The target is a DNA primase from Pseudovibrio, or possibly one domain of it. Its sequence is: MRRRFKPKPRIAFQRVARSALLHGDAICRQWLPGGKLSGSEYSVKNPRRMDRRAGSFKINIDTGLWCDFATGEGGRDFISLGAYLFSLSQKQAACNLADMIGVDAYE

The binder is a nanobody, numbered sequentially rather than by an antibody scheme, and starts as: ELQLVESGGGLVQAGGSLTVSCAASGFTFSDYFMHWSRQAPGKERELVATIDDDGGALYADTVKGRFTISRDNAKNTLYLQMNSLKPEDTAMYYCARDDGDDDEPDYWGQGTQVTVSG

Predicted complex (target, then binder):
């Protein structure tokens, strides 16, 4: 077997983000306990700030879109949500999420 | 040239409906997240609704169940359907674009006025 060269592995951001959508309810309940789900929308207080309004932080569990309606901050997917909530790089958030949901983070 | 042009605002009675539109040009519309925000006189600008590039949407609690954000990527147009309008919905309505990565909107339209009477 010849193993003299391998390309650097790349993180499969799109696959990890898409795979996370199969677990959206569970991810939200684990990362953001105490929220309420109505249709596709999970609503909760933002743990990153003193949030006096219940439900100002929202996640669409079908797409991973998330937004804080009090500040206007938001992101496209569960990777960026994890990066935001836990102060991680996009790469660290993707790897941690992949481990959480049981998928390979690499192409 | 990048442009976001809102239209469709006007005067409407409480309980009525209105659709506002935003025509986008000068960028690849389908790659961007889009927002509707509003500002009433003497108040802070308020995010009303957001839509991702796949059509997933989120709404402020003040409009949820009454307003619907949608997009037509073939026509480069963003929509806000507003039903069961209240005088409190009176505001200048702005569309904005966002690359979706963690940022505030990076470009805003000029706005269209919606006035709800009664």
């Amino acid at each position: 077997m010849r193993r003299r060269f391998k390309p650097k592995p790349r993180i499969a951001f799109q696959r990890v983000a898409r795979s996370a959508l199969l677990h959206g309810d569970a991810i939200c309940r684990q990362w953001l306990p105490g929220g309420k789900l109505s249709g596709s929308e999970y609503s909760v207080k933002n743990p990153r700030r003193m949030d006096r309004r219940a439900g100002s932080f929202k996640i669409n569990i079908d797409t991973g879109l998330w937004c804080d309606f009090a500040t206007g901050e938001g992101g496209r997917d569960f990777i960026s949500l994890g990066a935001y909530l836990f102060s991680l790089s996009q790469k660290q958030a993707a790897c941690n999420l992949a481990d959480m949901i049981g998928v390979d983070a690499y192409e | 040239e990048l442009q976001l042009v809102e239209s469709g605002g006007g005067l409407v009675q409480a309980g009525g409906s209105l659709t506002v539109s935003c025509a986008a040009s000068g960028f690849t519309f389908s790659d961007y997240f889009m927002h509707w925000s509003r500002q009433a006189p003497g108040k802070e600008r308020e995010l009303v609704a957001t839509i991702d590039d796949d059509g997933g949407a989120l709404y402020a609690d003040t409009v949820k169940g009454r307003f619907t954000i949608s997009r037509d990527n073939a026509k480069n147009t963003l929509y806000l359907q507003m039903n069961s309008l209240k005088p409190e919905d009176t505001a200048m309505y702005y569309c904005a674009r966002d690359d979706g990565d963690d940022d505030e909107p990076d470009y805003w339209g000029q706005g269209t006025q919606v006035t709800v009477s009664g």

The site is a set of strands and their adjoining loops. The target's L65, C67 and F69 offer a nonpolar patch, accompanied by polar N60 and T63 and charged E41, K58 and R76. The nanobody meets the strands mainly through CDR2, while all three CDRs reach the target's R76. All structures and effects described here come from computer modelling, so they are plausible but untested by experiment.

The first trial, G100->D in CDR3, lowers predicted affinity. Glycine only grazes the target's G75 and R76, whereas aspartate forms a salt bridge with R76. However, the binder's D99 loses its backbone hydrogen bond to that arginine and D101 loses its salt bridge, so the added acid seems to compete with its neighbours. The starting design remains the current lead.

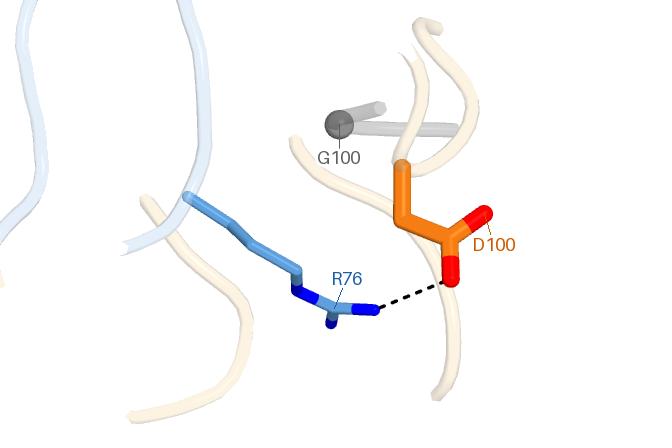
G100->D is shown beside the target's R76, with the old side chain gray, the new one orange and the target blue. In every panel, a dashed line is a polar contact in that particular model; only those that persist from model to model count as bonds in the text.

With D52->M in CDR2, predicted affinity is also lower. Methionine keeps contact with the target's L65 and reaches R76, but cannot reproduce the aspartate's hydrogen bond to T63. The binder's D101 also loses its salt bridge, and the extra packing apparently does not repay these losses.

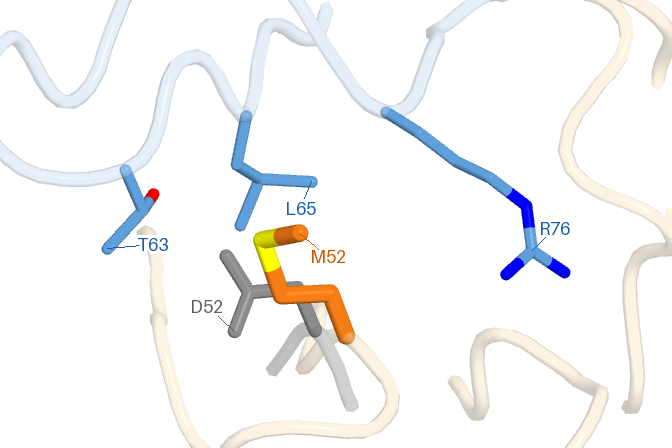
D52->M is shown with the target's T63, L65 and R76.

L58->I makes predicted affinity much lower. This CDR2 leucine lies at the centre of the interface, against the target's E41, K58, I59, N60, L65, W66, C67 and F69. With isoleucine, the binder cannot be placed reliably. Both side chains are hydrophobic and equal in size, which suggests that branching next to the backbone spoils the fit.

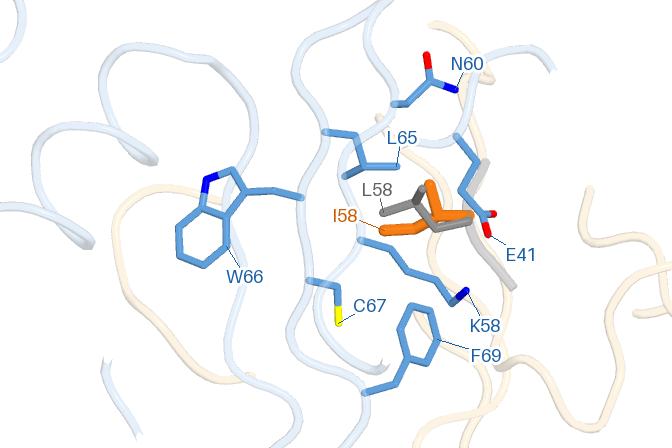
L58->I is shown among target residues including K58, L65, C67 and F69.

The pair T50->I/D53->N, both in CDR2, gives higher predicted affinity and becomes the current lead. Threonine only brushes the nonpolar patch, while isoleucine rests against the target's L65. Asparagine gives up the aspartate's salt bridge and barely reaches the target's R76. Better hydrophobic packing is a reasonable explanation, but neither mutation is tested alone.

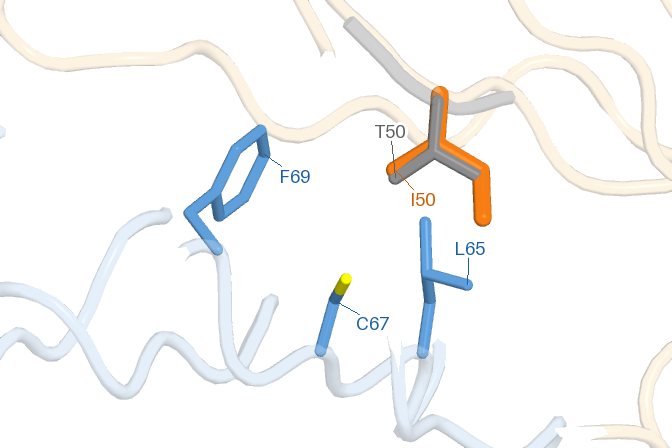
T50->I is shown facing the target's L65, C67 and F69.

After I50->N, predicted affinity is far lower, and no dependable pose emerges. The isoleucine leans on the target's L65, and an amide in its place would probably shed water without finding hydrogen-bond partners, a cost the smaller threonine may largely escape.

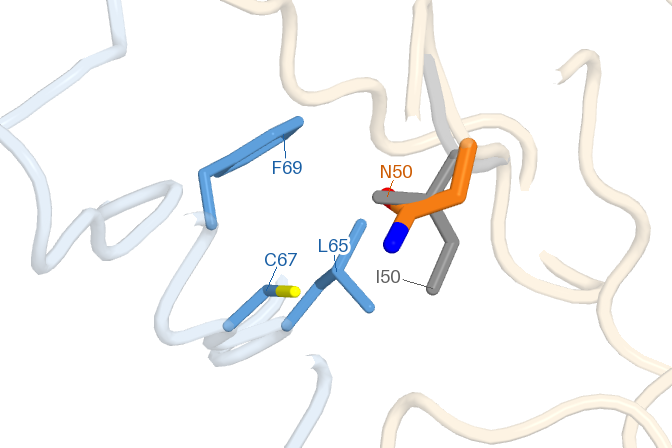
I50->N is laid onto the earlier pose, beside the target's L65, C67 and F69.

D52->E also gives much lower predicted affinity. Glutamate still hydrogen-bonds to the target's T63 and touches L65. Yet the binder's A57 loses its backbone hydrogen bond to the target's N60, and the binder's L58 parts from the target's I59 and C67. One extra methylene seems enough to displace the neighbouring stretch of CDR2.

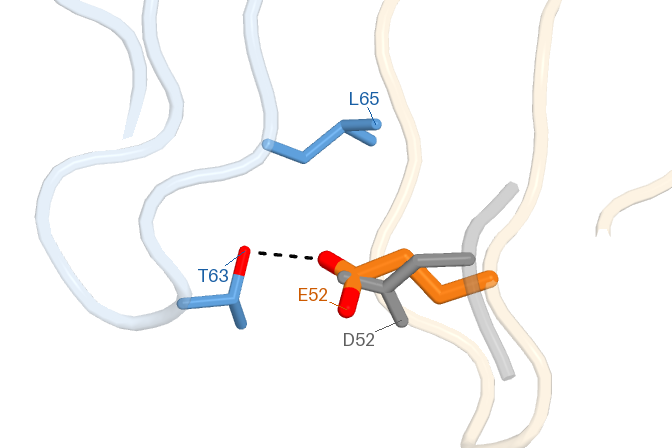
D52->E is shown with the target's T63 and L65.

For I50->M/Y59->K, predicted affinity is lower. Methionine reaches the target's C67 as well as L65. Lysine, however, lacks the backbone hydrogen bonds that tyrosine makes with the target's E41 and K58, and the binder's K64 loses its salt bridge to E41. These polar losses may be responsible, though the two mutations are not separated.

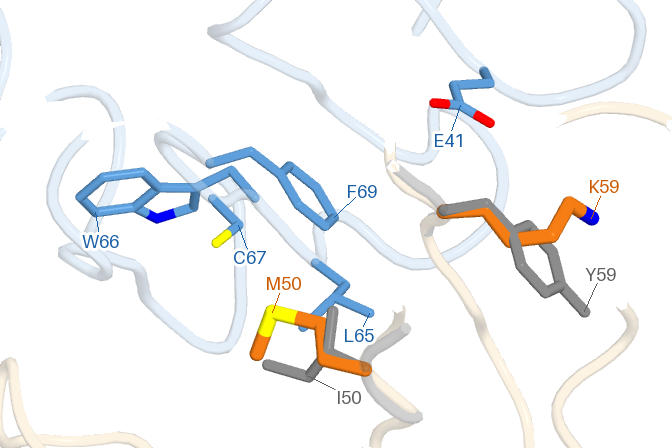
I50->M/Y59->K is shown with the target's E41, L65, W66, C67 and F69.

I50->T/D52->E leaves predicted affinity far lower, with no trustworthy placement of the binder. It removes the isoleucine that rests on the target's L65 and lengthens the acid that bonds to T63. The glutamate is already costly alone, and restoring threonine does not rescue it.

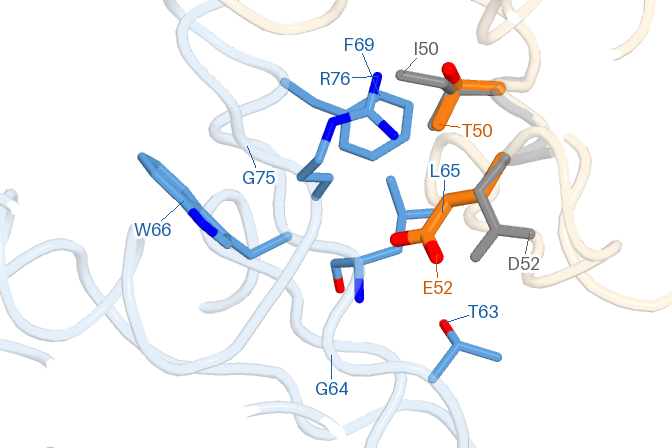
I50->T/D52->E is laid onto the earlier pose, near target residues including T63, L65 and F69.

With A57->S, predicted affinity is essentially unchanged, and the current lead stays. This CDR2 position bonds to the target's N60 through its backbone, which serine does just as alanine does.

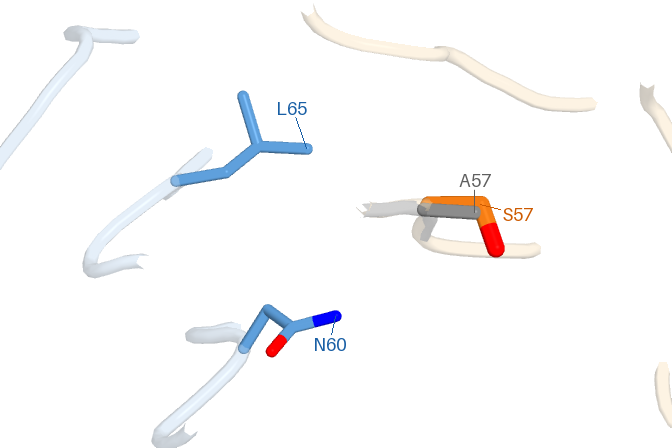
A57->S is shown beside the target's N60 and L65.

A57->R likewise leaves predicted affinity about level and is not kept. The backbone bond to the target's N60 survives. Nearby packing shifts, as the binder's I50 gains the target's C67 and F69 while the binder's L58 loses touch with C67. Since even a large, charged residue is tolerated, the side chain here appears to matter little.

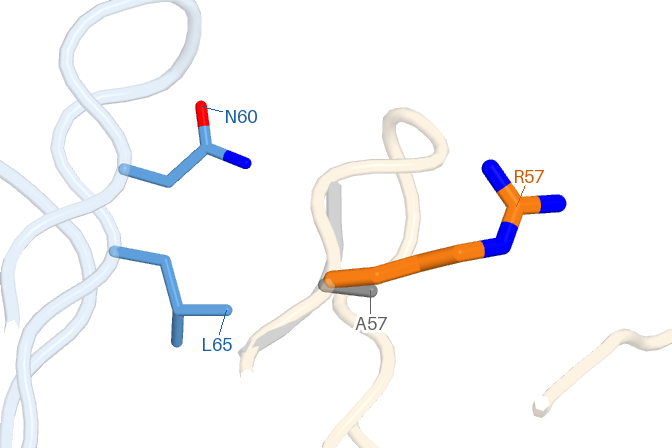
A57->R is shown beside the target's N60 and L65.

L58->I/Y59->D results in much lower predicted affinity, and the pose becomes uncertain. The isoleucine alone has the same effect, so it could account for the result. Aspartate would also bring a negative charge near the target's E41, but its share cannot be judged.

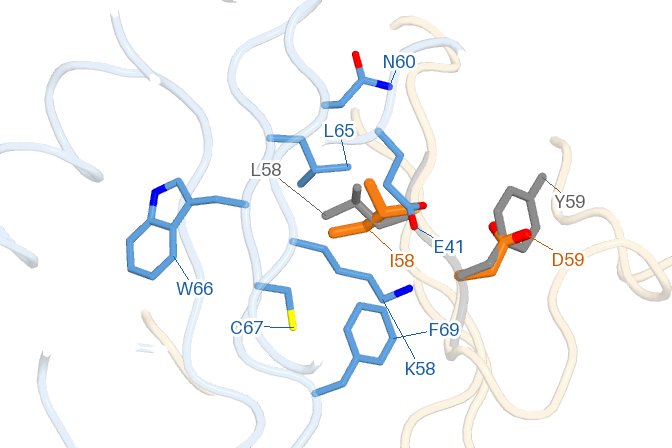
L58->I/Y59->D is shown among target residues including E41, K58, L65 and F69.

D31->S/L58->M sends predicted affinity far lower. In CDR1, the aspartate has no lasting contact, and serine only skims the target's R76. Methionine keeps part of the leucine's packing but misses the target's E41, W66 and C67, and CDR2 loses hydrogen bonds to the target's T63, N60 and K58. New CDR3 contacts with the target's R76 and W66 do not compensate. The methionine is the likelier cause, though it is not isolated.

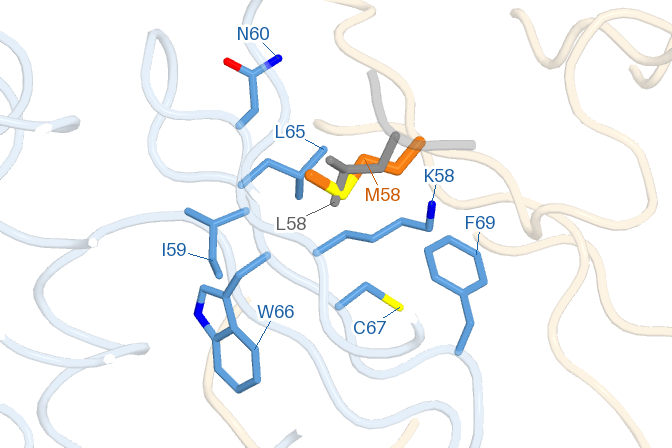
L58->M is shown among target residues including K58, I59, L65 and F69.

G56->N in CDR2 lowers predicted affinity. Glycine sits lightly by the target's N60, T63 and L65, whereas asparagine presses on T63. The binder's D52 and A57 lose their hydrogen bonds to the target, and D52 also leaves the target's L65, as though the added side chain props the loop away.

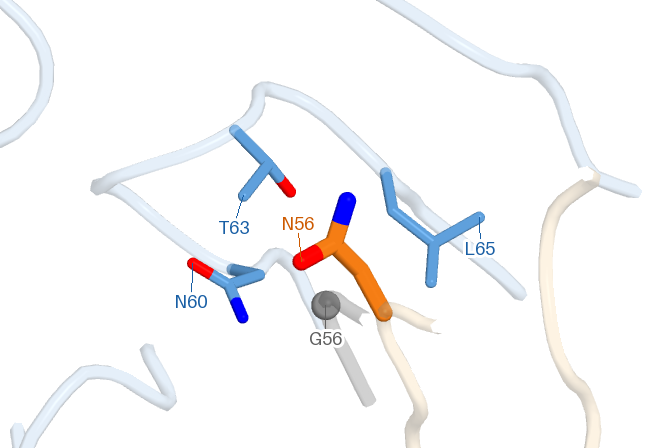
G56->N is shown with the target's N60, T63 and L65.

With Y59->H, predicted affinity is higher, and the mutation joins the current lead. Histidine retains the backbone hydrogen bonds to the target's E41 and K58 and adds a side-chain bond to E41. An imidazole NH is a good donor for a carboxylate, and the gain probably comes from adding this bond without sacrificing another.

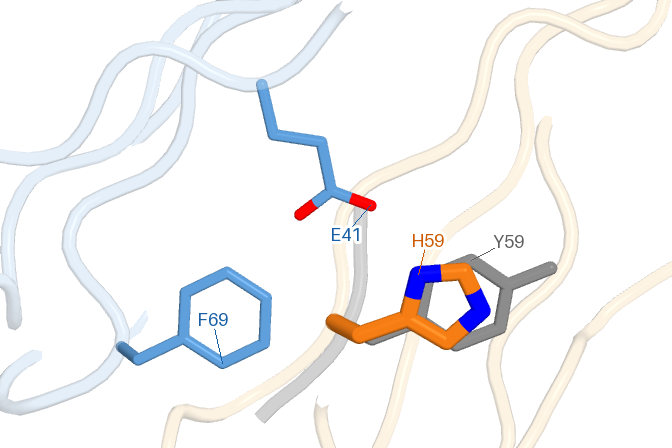
Y59->H is shown with the target's E41 and F69.

D52->I yields much lower predicted affinity. Isoleucine lies against the target's T63 and L65 but cannot accept the hydrogen bond from T63. Taken with methionine and glutamate, this suggests that the position needs both a polar tip and a short reach.

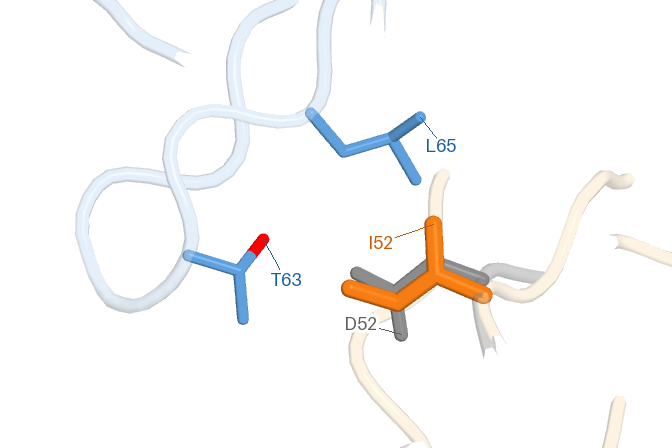
D52->I is shown with the target's T63 and L65.

After G56->D, predicted affinity is far lower. Like asparagine, aspartate meets the target's T63 at the expense of the hydrogen bonds from the binder's D52 and A57. The binder's L58 also loses the target's I59, and the binder's D61 comes close to the target's like-charged E41. Crowding again seems likely, perhaps worsened by partly burying a charge.

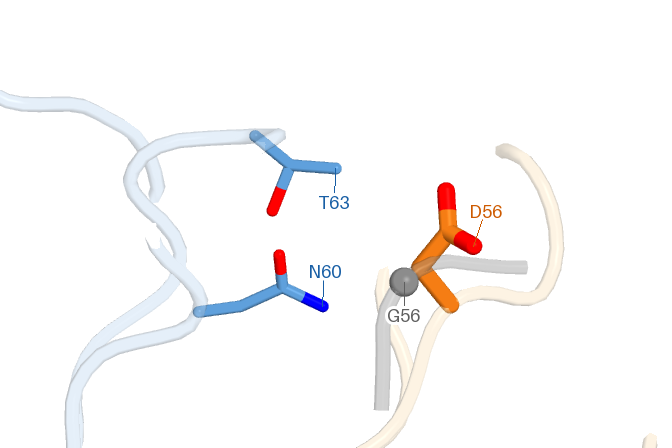
G56->D is shown with the target's N60 and T63.

I50->Y/L58->T makes predicted affinity much lower, and the binder finds no reliable position on the target. Both mutations replace CDR2 side chains that rest on the target's L65. Tyrosine may be too bulky for the isoleucine's place, while the short, polar threonine probably cannot cover the leucine's broad footprint. Neither effect is isolated, and no new contacts can be read from so uncertain a pose.

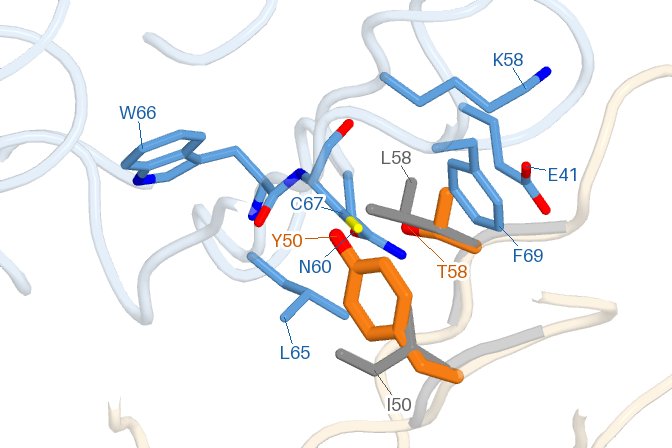
I50->Y/L58->T is laid onto the earlier pose, among target residues including K58, L65, C67 and F69.

D103->F in CDR3 brings higher predicted affinity and is carried into the current lead. Aspartate packs only against the target's E73, another acid. Phenylalanine spreads across the target's L65, C67, E73, G74 and G75, and the binder's D52 gains packing against the target's T63. A flat ring plausibly suits the exposed backbone of the glycines while covering more of the nonpolar patch.

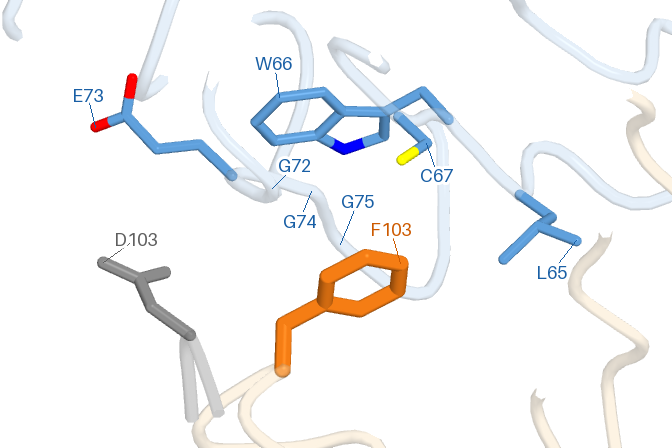
D103->F is shown with the old binder laid onto the new pose, near target residues including L65, C67, E73, G74 and G75.

With D52->S/L58->N, predicted affinity is much lower. Serine loses the bond to the target's T63 and scarcely reaches L65. Asparagine bonds to the backbone of the target's L65, but its packing shrinks to K58, L65 and F69. The binder's H59 also loses its side-chain bond to the target's E41 and its backbone bond to K58. Either mutation could be responsible.

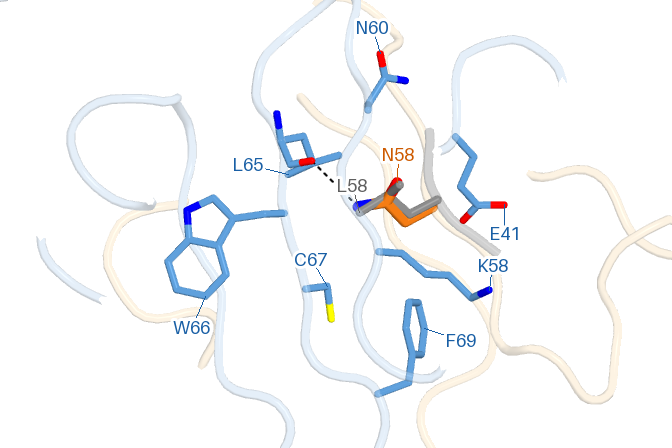
L58->N is shown among target residues including E41, K58, L65 and F69.

The best design overall carries T50->I/D53->N/Y59->H/D103->F. Its predicted affinity is much higher than that of the start, and its interface is modelled with confidence. Its sequence is: ELQLVESGGGLVQAGGSLTVSCAASGFTFSDYFMHWSRQAPGKERELVAIIDNDGGALHADTVKGRFTISRDNAKNTLYLQMNSLKPEDTAMYYCARDDGDDFEPDYWGQGTQVTVSG

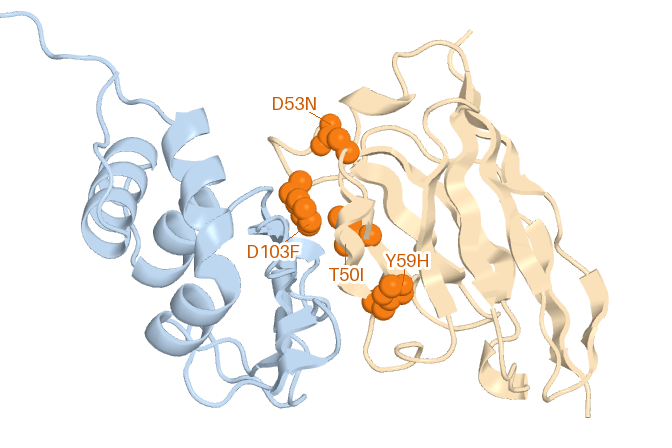
The final complex is shown with the target pale blue, the binder pale orange and the side chains that differ from the start as orange spheres.

The predictions favor a binder that covers the target's L65, C67 and F69 with well-fitted hydrophobic side chains: leucine at 58, phenylalanine at 103 and probably isoleucine at 50, supported by the binder's F33, L47 and A60. Around that core they favor aspartate at 52 for the target's T63, glycine at 56 to leave room, and histidine at 59 for the target's E41. Binder position 57 can vary while its backbone still reaches the target's N60. Salt bridges from the binder's D61, K64 and D101 to the target's K58, E41 and R76, respectively, complete the interface.

The predictions disfavor reshaping the binder's L58, lengthening D52 or making it nonpolar, and placing an amide at 50, a side chain at 56 or another acid at 100. On this surface, a new contact is most likely to help when it leaves the hydrogen bonds of CDR2 in place.